# A minibinder interface on a Methylococcus conserved domain protein

The starting design is an 88-residue, four-helix minibinder set against a conserved domain protein from Methylococcus. All complexes described here are computer models, and the binding outcomes are predictions drawn from them, not measurements.

Target sequence: MKIKLLAGAALGISLAAAADDPARCYNIRDPDLRNACLADTRGDKSRCYSIQDPDAKQLCLARLTGDKSRCYNVRDKDLRAACLAGMGR

Starting design: QASAFATLLILMFKQLRKGGKIEDALSAYKDDFSKFDITEYRAFAKELQELIDAMKRRGGKTKEEKERLEVAELFYRYFKEALAEQED

This is the structural model for those sequences.
Amino acid sequence: MKIKLLAGAALGISLAAAADDPARCYNIRDPDLRNACLADTRGDKSRCYSIQDPDAKQLCLARLTGDKSRCYNVRDKDLRAACLAGMGR
Amino acid sequence: QASAFATLLILMFKQLRKGGKIEDALSAYKDDFSKFDITEYRAFAKELQELIDAMKRRGGKTKEEKERLEVAELFYRYFKEALAEQED
């Protein structure tokens, strides 16, 4: 399967996305926030499992896997509602 | 994309639950939050608007729920102002 990577600035976009650099995450003092930052910037759900707060962990996993059913494991009613709304289309 | 934002909100809500004031909750994590780039701020603003809409639709009435809505709205205003400055 050929990926349309060369449609115009696709390579430039990928290289310019080095601004999406996980190195900045290491300046974050809170370890849960740092792990969430690393999960986002690297697309790496394994960092979600390092998050200690159970709601933060489930929100991280829900967003990185695209698995809306994980929103129901979020106990905080406001964050669960936002999780479901943000992933619903 | 917005896992860090959701985590930040949880940490701030924990500060409010410990009896902290809204400004103290924001200040505790403002420096950490400043490490995110402009594209993440745009995503956060959108997620925050959706959270605010969800909170208003749910209609929570407790002191904690009202304070969390205030924090969310303050954050939303903060991001909108920061985004406007970056675009100039």

The binder's first helix lies across target Leu33, Ala36, Ala56 and Leu59, with its amino-terminal end hydrogen-bonded to target Asp40. Helix 2 and the following loop cover target Ile28 and its neighbours. Helices 3 and 4 form salt bridges with target Arg24, Arg63, Asp76 and Asp78. Each candidate is made from the best design so far and compared with it.

## The first helix and its flanks

The first candidate is L9A+D37S. Binder Leu9 only grazes target Leu79, while binder Asp37, in a loop, lies near the like-charged target Asp20. When introduced into this binder, the pair is predicted to improve binding. Ala9 and Ser37 touch the target lightly, and binder Asp31 gains a salt bridge to target Arg29. Relief of charge repulsion is a plausible cause, although neither edit is isolated. Both are carried forward.

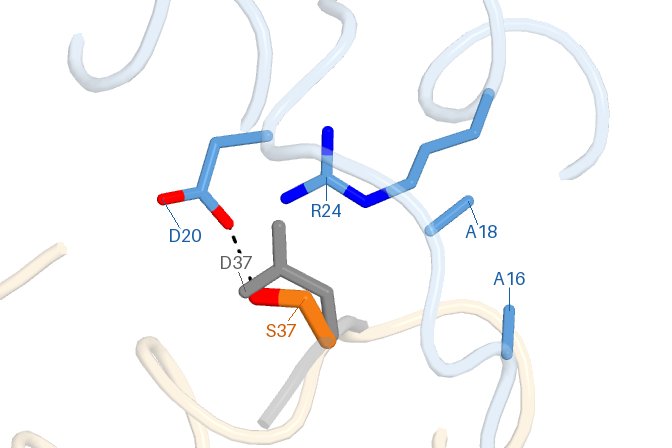
D37S near target Asp20 and Arg24, with the old binder laid onto the new pose, the old side chain gray, the new one orange and target residues blue. These views use one predicted model apiece and draw its polar contacts as dashes; the description keeps to bonds found in a majority of the models.

A6L enlarges a helix 1 alanine that rests on target Leu59. On a first reading of the model, it seems to help binding. Binder Leu6 reaches both Leu59 and Arg63 of the target, and binder Ile10 now meets that Leu59 too. The longer side chain probably buries nonpolar surface that alanine leaves open, and the edit is kept.

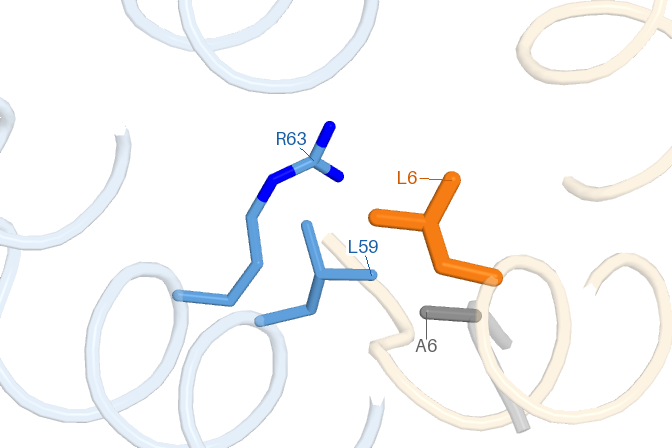
A6L beside target Leu59 and Arg63.

A54F+L83A changes a helix 3 alanine lying against target Ala81 and Ala82, and a helix 4 leucine without steady target contact. Should the binder carry both, its affinity is expected to fall. Binder Phe54 meets target Asp78 and Ala81, but binder Leu8, Leu51 and Arg58 lose their packing with target Leu33, Ala82 and Lys77, respectively. The ring may displace its neighbours, or losing the leucine may loosen the binder's fold.

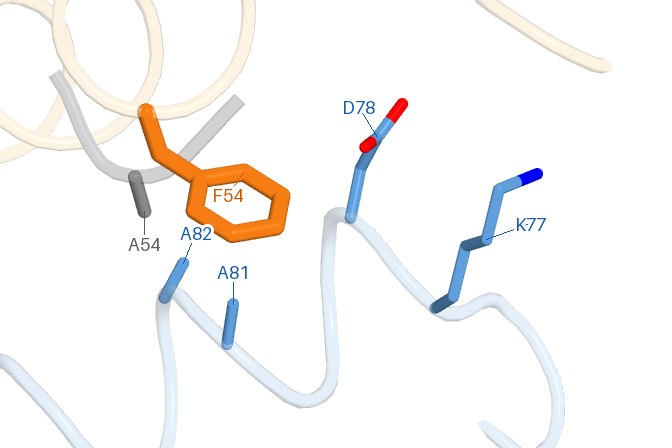
A54F among target Lys77, Asp78, Ala81 and Ala82.

In T7V+R68K, the original threonine sits against target Asp32, Leu33 and Ala56, and the helix 4 arginine pairs with target Asp76 and Asp78. Swapped into the best design so far, these edits impair predicted binding. Binder Val7 keeps the same partners and adds target Ala36, while binder Lys68 retains the salt bridges, so the contacts do not explain the loss.

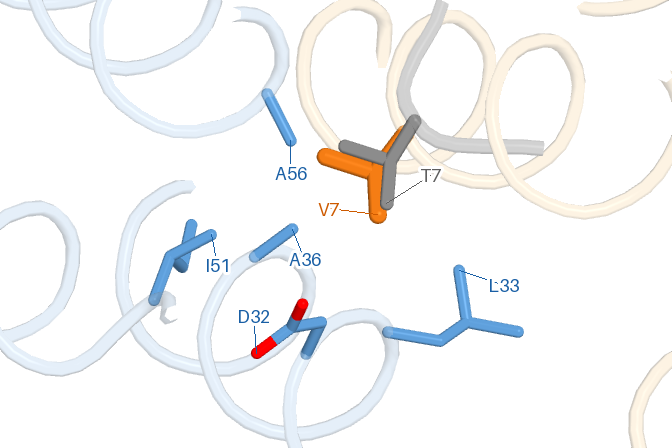
T7V with target Asp32, Leu33, Ala36 and Ala56.

Q1M+F36Y+E65D alters a terminal glutamine that brushes target Asp40 and Arg63, a loop phenylalanine on target Ile28, and a helix 4 glutamate with no lasting target partner. Introduced together, the edits weaken binding in the model. Binder Tyr36 contacts target Ile28 and Cys37, Met1 stays marginal, and binder Asp65 comes near target Asp78. That repulsion, or the cost of burying a hydroxyl, could be responsible.

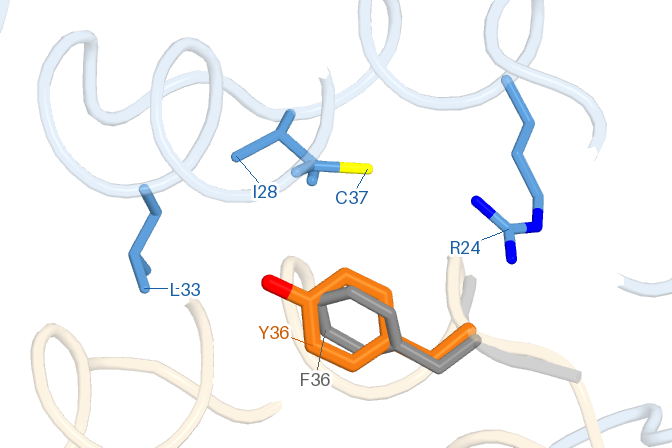
F36Y near target Arg24, Ile28, Leu33 and Cys37, with the old binder laid onto the new pose.

Q1V+E47A+E50K replaces the same glutamine and two helix 3 glutamates, of which Glu47 pairs with target Arg63 and Glu50 skims target Gly86. At first inspection, the set seems to hurt predicted binding. Binder Val1 makes a backbone hydrogen bond to target Asp40, but the salt bridge disappears, as does the packing of binder Leu6 on target Arg63 and binder Ile10 on target Leu59. Glu47 may hold the target arginine in place for packing, though its role is not isolated.

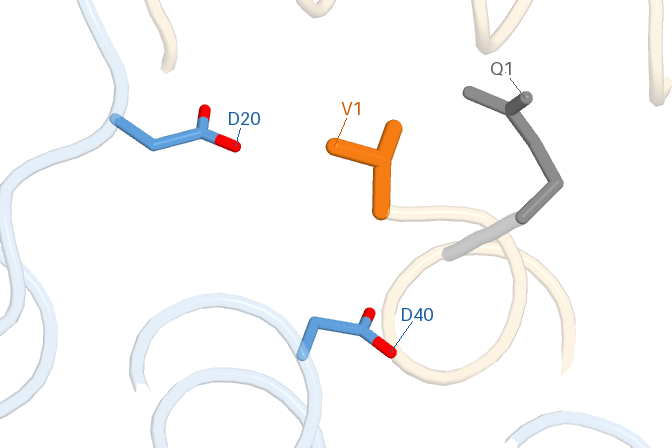
Q1V with target Asp20 and Asp40, the old binder laid onto the new pose.

## The face of helix 1 and the target's aspartates

A4G removes the methyl group from a binder residue that rests on target Ala36 and hydrogen-bonds through its backbone to target Asp40. Should the binder carry it, its predicted affinity will fall sharply. The pose shifts, leaving Gly4 only glancing contact with target Leu33, Ala36 and Asp40. Glycine probably sacrifices both a close fit and the stability of the helix's first turn.

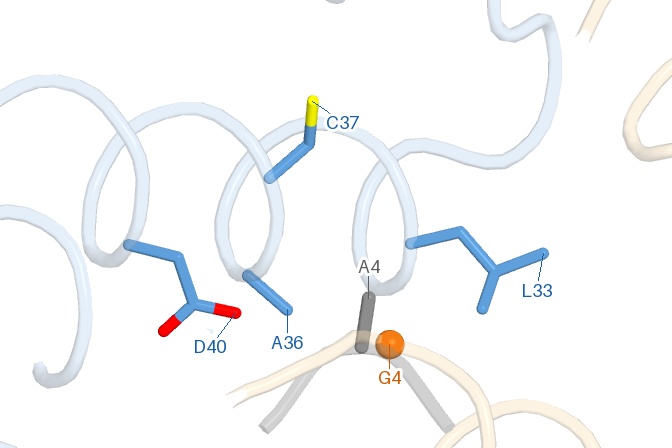
A4G facing target Leu33, Ala36, Cys37 and Asp40.

L11N+E65N replaces a helix 1 leucine lying against target Asp30, along with the non-contacting binder Glu65. Placed in the best design so far, the pair impairs modelled binding. Binder Asn11 hydrogen-bonds to target Asp30 and Asn65 grazes target Asp78, but binder Tyr29 leaves target Asp30 and binder Ile10 leaves target Leu59. The new polar bond may not repay the lost packing.

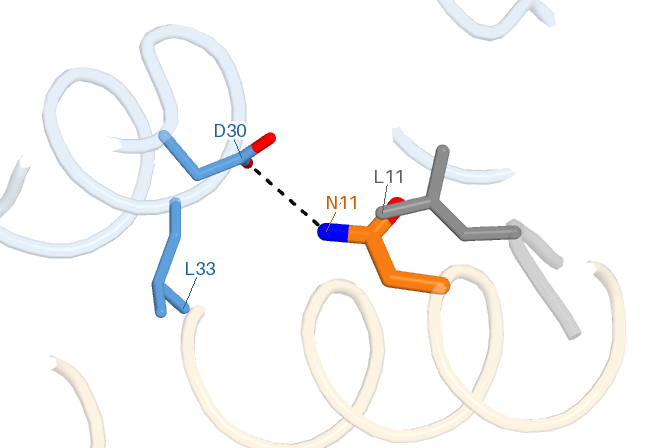
L11N beside target Asp30 and Leu33.

A2S+R68K+D88Q changes an alanine just touching target Asp40, the arginine bridging target Asp76 and Asp78, and the binder's unengaged last residue. When introduced, these edits are predicted to impair binding. Lys68 again keeps the bridges, yet on helix 3 binder Glu47, Leu51 and Ala54 lose target Arg63, Ala82 and Ala81, respectively. Both candidates with lysine here fare worse, which suggests, without isolating it, a benefit from arginine's longer reach.

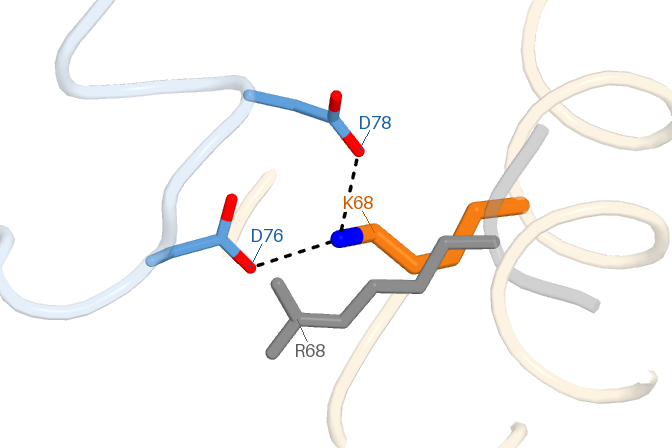
R68K opposite target Asp76 and Asp78.

T7Y+R17T exchanges the threonine nestled against target Asp32, Leu33 and Ala56, and a helix 1 arginine that skims target Asp76. A first look at the prediction suggests that the pair hurts binding badly. The pose shifts, with binder Tyr7 against target Ala36, Leu59, Cys60 and Arg63, hydrogen-bonded to the target backbone, and Thr17 out of contact. Binder Ser3, Ala4 and Ile10 each lose packing, so the ring is probably too large for the threonine's site.

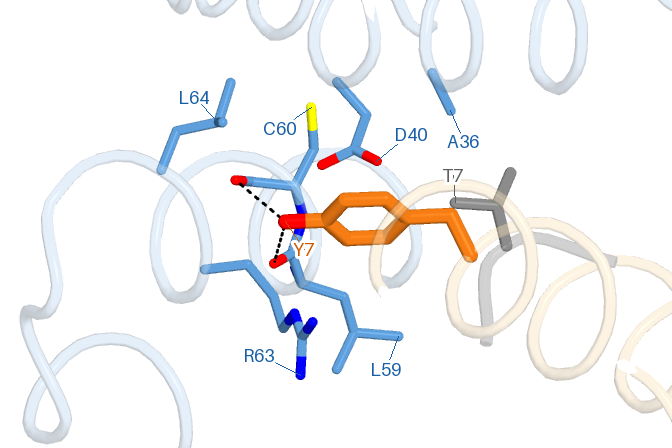
T7Y near target Ala36, Leu59, Cys60 and Arg63, with the old binder laid onto the new pose.

## Helix 2, its adjoining loop and helix 4

F36D+E87V replaces the loop phenylalanine on target Ile28 and a helix 4 glutamate without steady target contact. Should the binder carry both, its affinity is expected to drop steeply. The model no longer places the binder reliably, so new contacts cannot be read. A carboxylate facing a nonpolar patch is the likelier cause, though the edits are not separated.

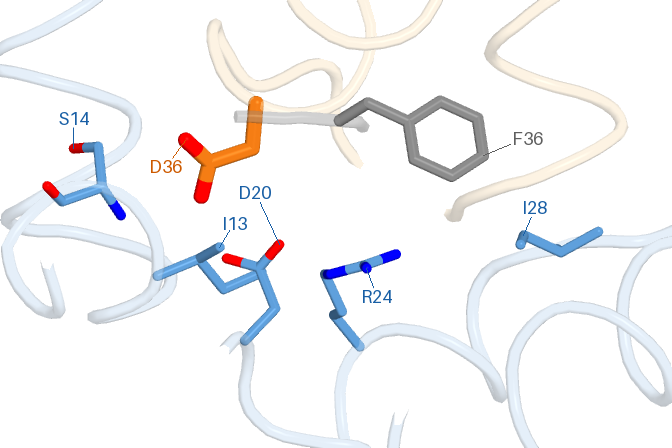
F36D near target Asp20, Arg24 and Ile28, with the variant laid onto the earlier design's pose.

F75L+Y76K changes two aromatic residues of helix 4, neither in sustained contact with the target. Swapped into the best design so far, the pair boosts predicted binding. The new side chains do not engage the target either, so direct contacts offer no explanation; an effect on the binder's own packing is possible. Both edits are carried forward.

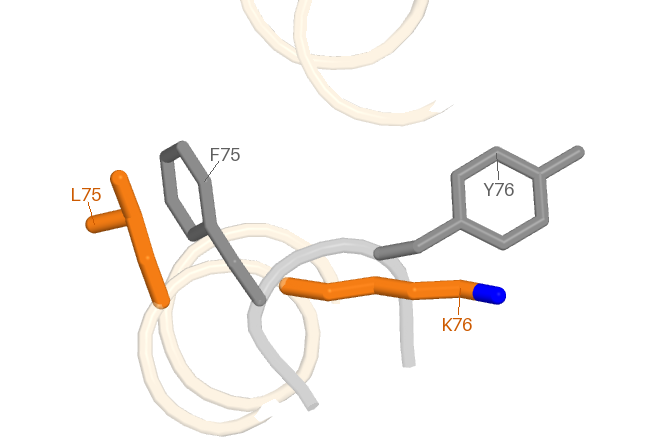
F75L+Y76K, with no target residue close enough to be drawn.

L8V+D31L+D88V alters a helix 1 leucine on target Leu33, a helix 2 aspartate that brushes target Arg29, and the binder's last residue. When introduced into this binder, the set severely impairs computed binding. No dependable arrangement of the complex emerges. Valine's shorter reach and lower helix propensity could matter, as could removing a negative charge near the target arginine.

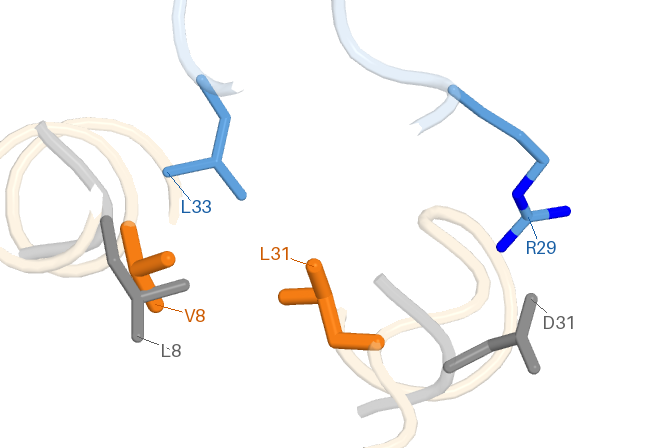
L8V+D31L near target Arg29 and Leu33, with the variant laid onto the earlier design's pose.

Q1M+F36Y edits a design in which binder Gln1 now rests on target Asp40 and binder Phe36 on target Ile28, Leu33 and Cys37. On a first reading of the model, it seems to hurt binding greatly. Met1 only grazes the target aspartate, Tyr36 moves to target Arg24, and binder Lys35 loses target Asn27 and Ile28. Withdrawal of the ring from its nonpolar site plausibly contributes.

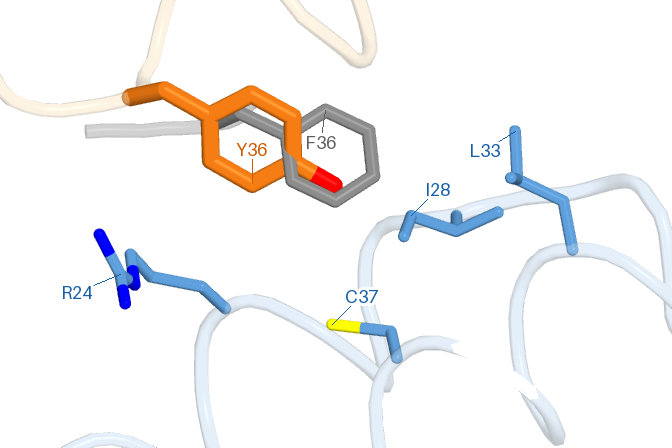
F36Y with target Arg24, Ile28, Leu33 and Cys37.

Y29F+F36Y+E50G changes that phenylalanine together with a helix 2 tyrosine on target Asp30 and the glutamate that skims target Gly86. With these edits, the binder's affinity is predicted to fall. Binder Tyr36 retains only target Ile28, Phe29 and Gly50 make no steady target contact, and binder Asp32 loses its hydrogen bonds to the backbone of target Arg29 and Asp30. The helix 2 edge of the interface appears to loosen.

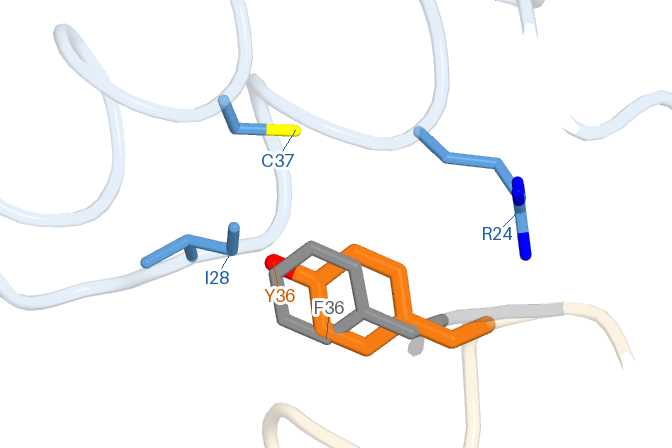
F36Y near target Arg24, Ile28 and Cys37, with the old binder laid onto the new pose.

## The surface around target Leu33 and Asp40

S3A replaces a helix 1 serine that hydrogen-bonds to target Asp40 through both backbone and side chain, and lies against target Cys60 and Arg63. Placed in the best design so far, it leaves predicted binding about the same and is not kept. Ala3 preserves the backbone bond and the contact with target Cys60, while binder Gln1 and Ala2 gain contacts with target Asp40 and Arg63. The hydroxyl therefore seems dispensable.

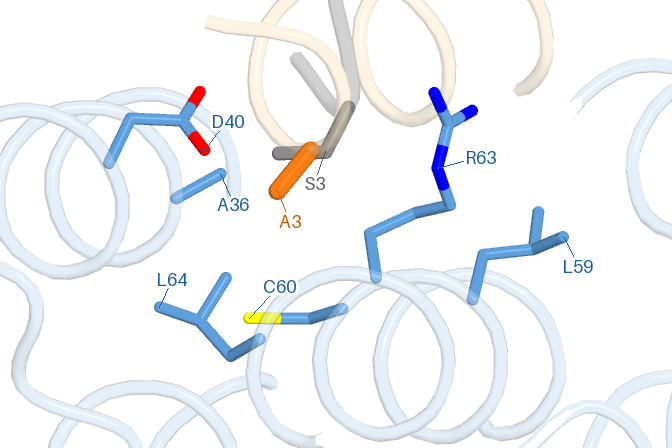
S3A beside target Asp40, Cys60 and Arg63.

F36Y alone adds a hydroxyl to the ring seated on target Ile28, Leu33 and Cys37. When introduced into this binder, it is predicted to impair binding. Tyr36 lies against target Arg24 instead, and binder Asp32 again loses its hold on target Arg29 and Asp30. This candidate isolates the cost of tyrosine, probably because the nonpolar site accommodates a hydroxyl poorly.

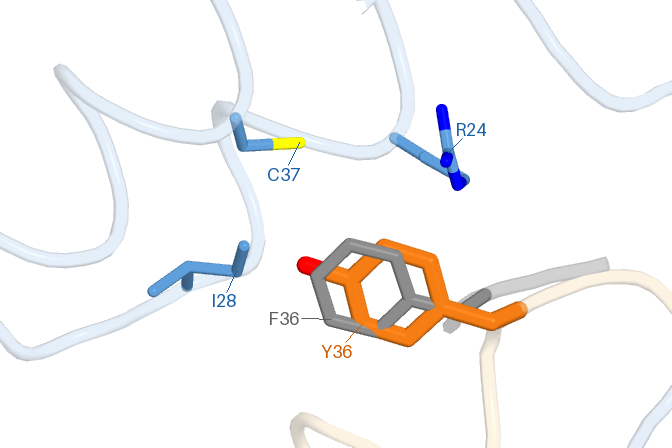
F36Y with target Arg24, Ile28 and Cys37, the old binder laid onto the new pose.

S3A+L8I+A54F changes the serine at target Asp40, the leucine on target Leu33 and the alanine on target Ala81 and Ala82. At first inspection, the combination seems to help predicted binding, and it is kept. Binder Ala3 retains its backbone bond, Phe54 meets target Asp78 and Ala81, and binder Leu11 and Phe33 join Ile8 on target Leu33, although some packing on target Ala36, Ala56 and Ala82 is lost. Fuller burial of that target leucine may explain the gain. No single edit can be credited, since S3A alone is neutral, A54F also occurs in a weaker candidate, and L8I is never isolated.

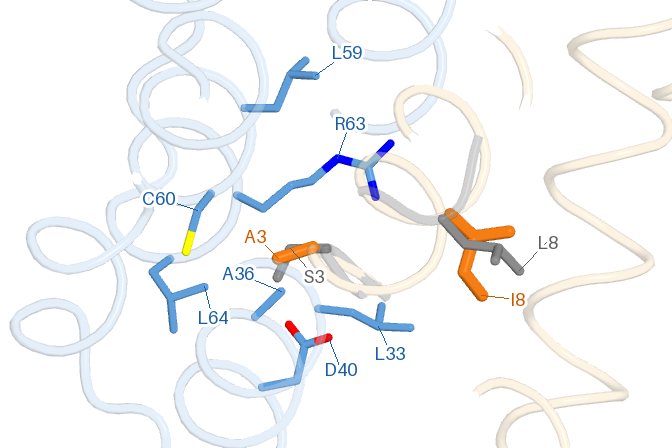
S3A+L8I with target Leu33, Ala36, Asp40 and Cys60.

F36Y+E81K edits the phenylalanine on target Ile28, Leu33 and Cys37, and a helix 4 glutamate with no steady target partner. Should the binder carry both, its affinity is expected to decline. Binder Tyr36 keeps only target Ile28, Lys81 stays out of contact, and binder Leu11 loses target Asp30. The result is consistent with the poor fit inferred for tyrosine alone.

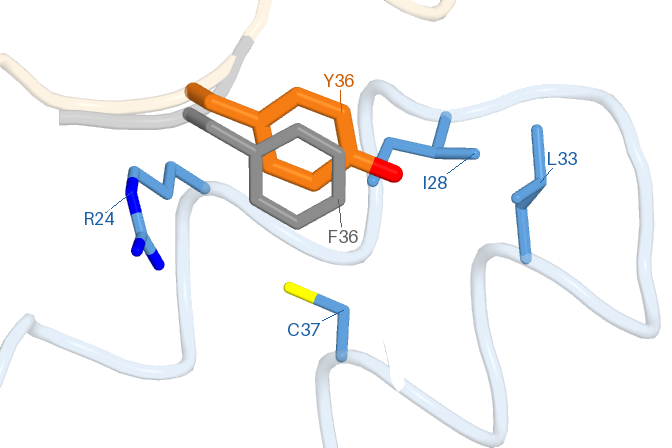
F36Y among target Arg24, Ile28, Leu33 and Cys37.

## The interface as a whole

The best design overall carries S3A+A6L+L8I+L9A+D37S+A54F+F75L+Y76K. It is predicted to bind far better than the starting design, and its interface is modelled with confidence.

Final design: QAAAFLTIAILMFKQLRKGGKIEDALSAYKDDFSKFSITEYRAFAKELQELIDFMKRRGGKTKEEKERLEVAELLKRYFKEALAEQED

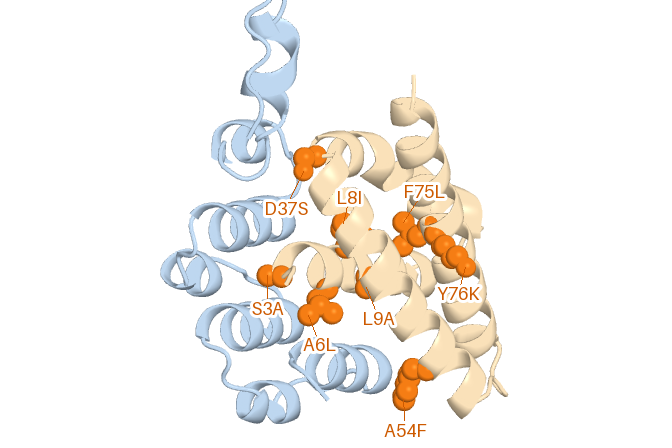
The final complex, with the target pale blue, the binder pale orange and the side chains that differ from the start as orange spheres.

The predictions favor a largely nonpolar first helix whose side chains match the space available. Binder positions 3 and 4 suit small residues whose backbone can bond to target Asp40: serine or alanine at 3, and alanine at 4. Leucine at 6 spans target Leu59 and Arg63, and Ile10 also rests on that target leucine. Binder Thr7, Ile8, Leu11 and Phe33 surround target Leu33, while position 36 favors phenylalanine against target Ile28, Leu33 and Cys37.

Around this centre, the favored designs keep complementary charges. Binder Lys14 faces target Asp53, binder Glu40 and Glu47 face target Arg24 and Arg63, and binder Arg58 and Arg68 meet the acidic patch of target Asp76 and Asp78. Binder Asp32 and Lys35 add hydrogen bonds along the helix 2 edge.

The predictions argue most directly against glycine at binder position 4 and tyrosine at 36. With less certainty, because the edits come in combination, they also disfavor a bulky ring at 7, valine at 8, asparagine at 11, aspartate at 36, loss of Glu47, lysine at 68, and acidic side chains close to target Asp20 or Asp78.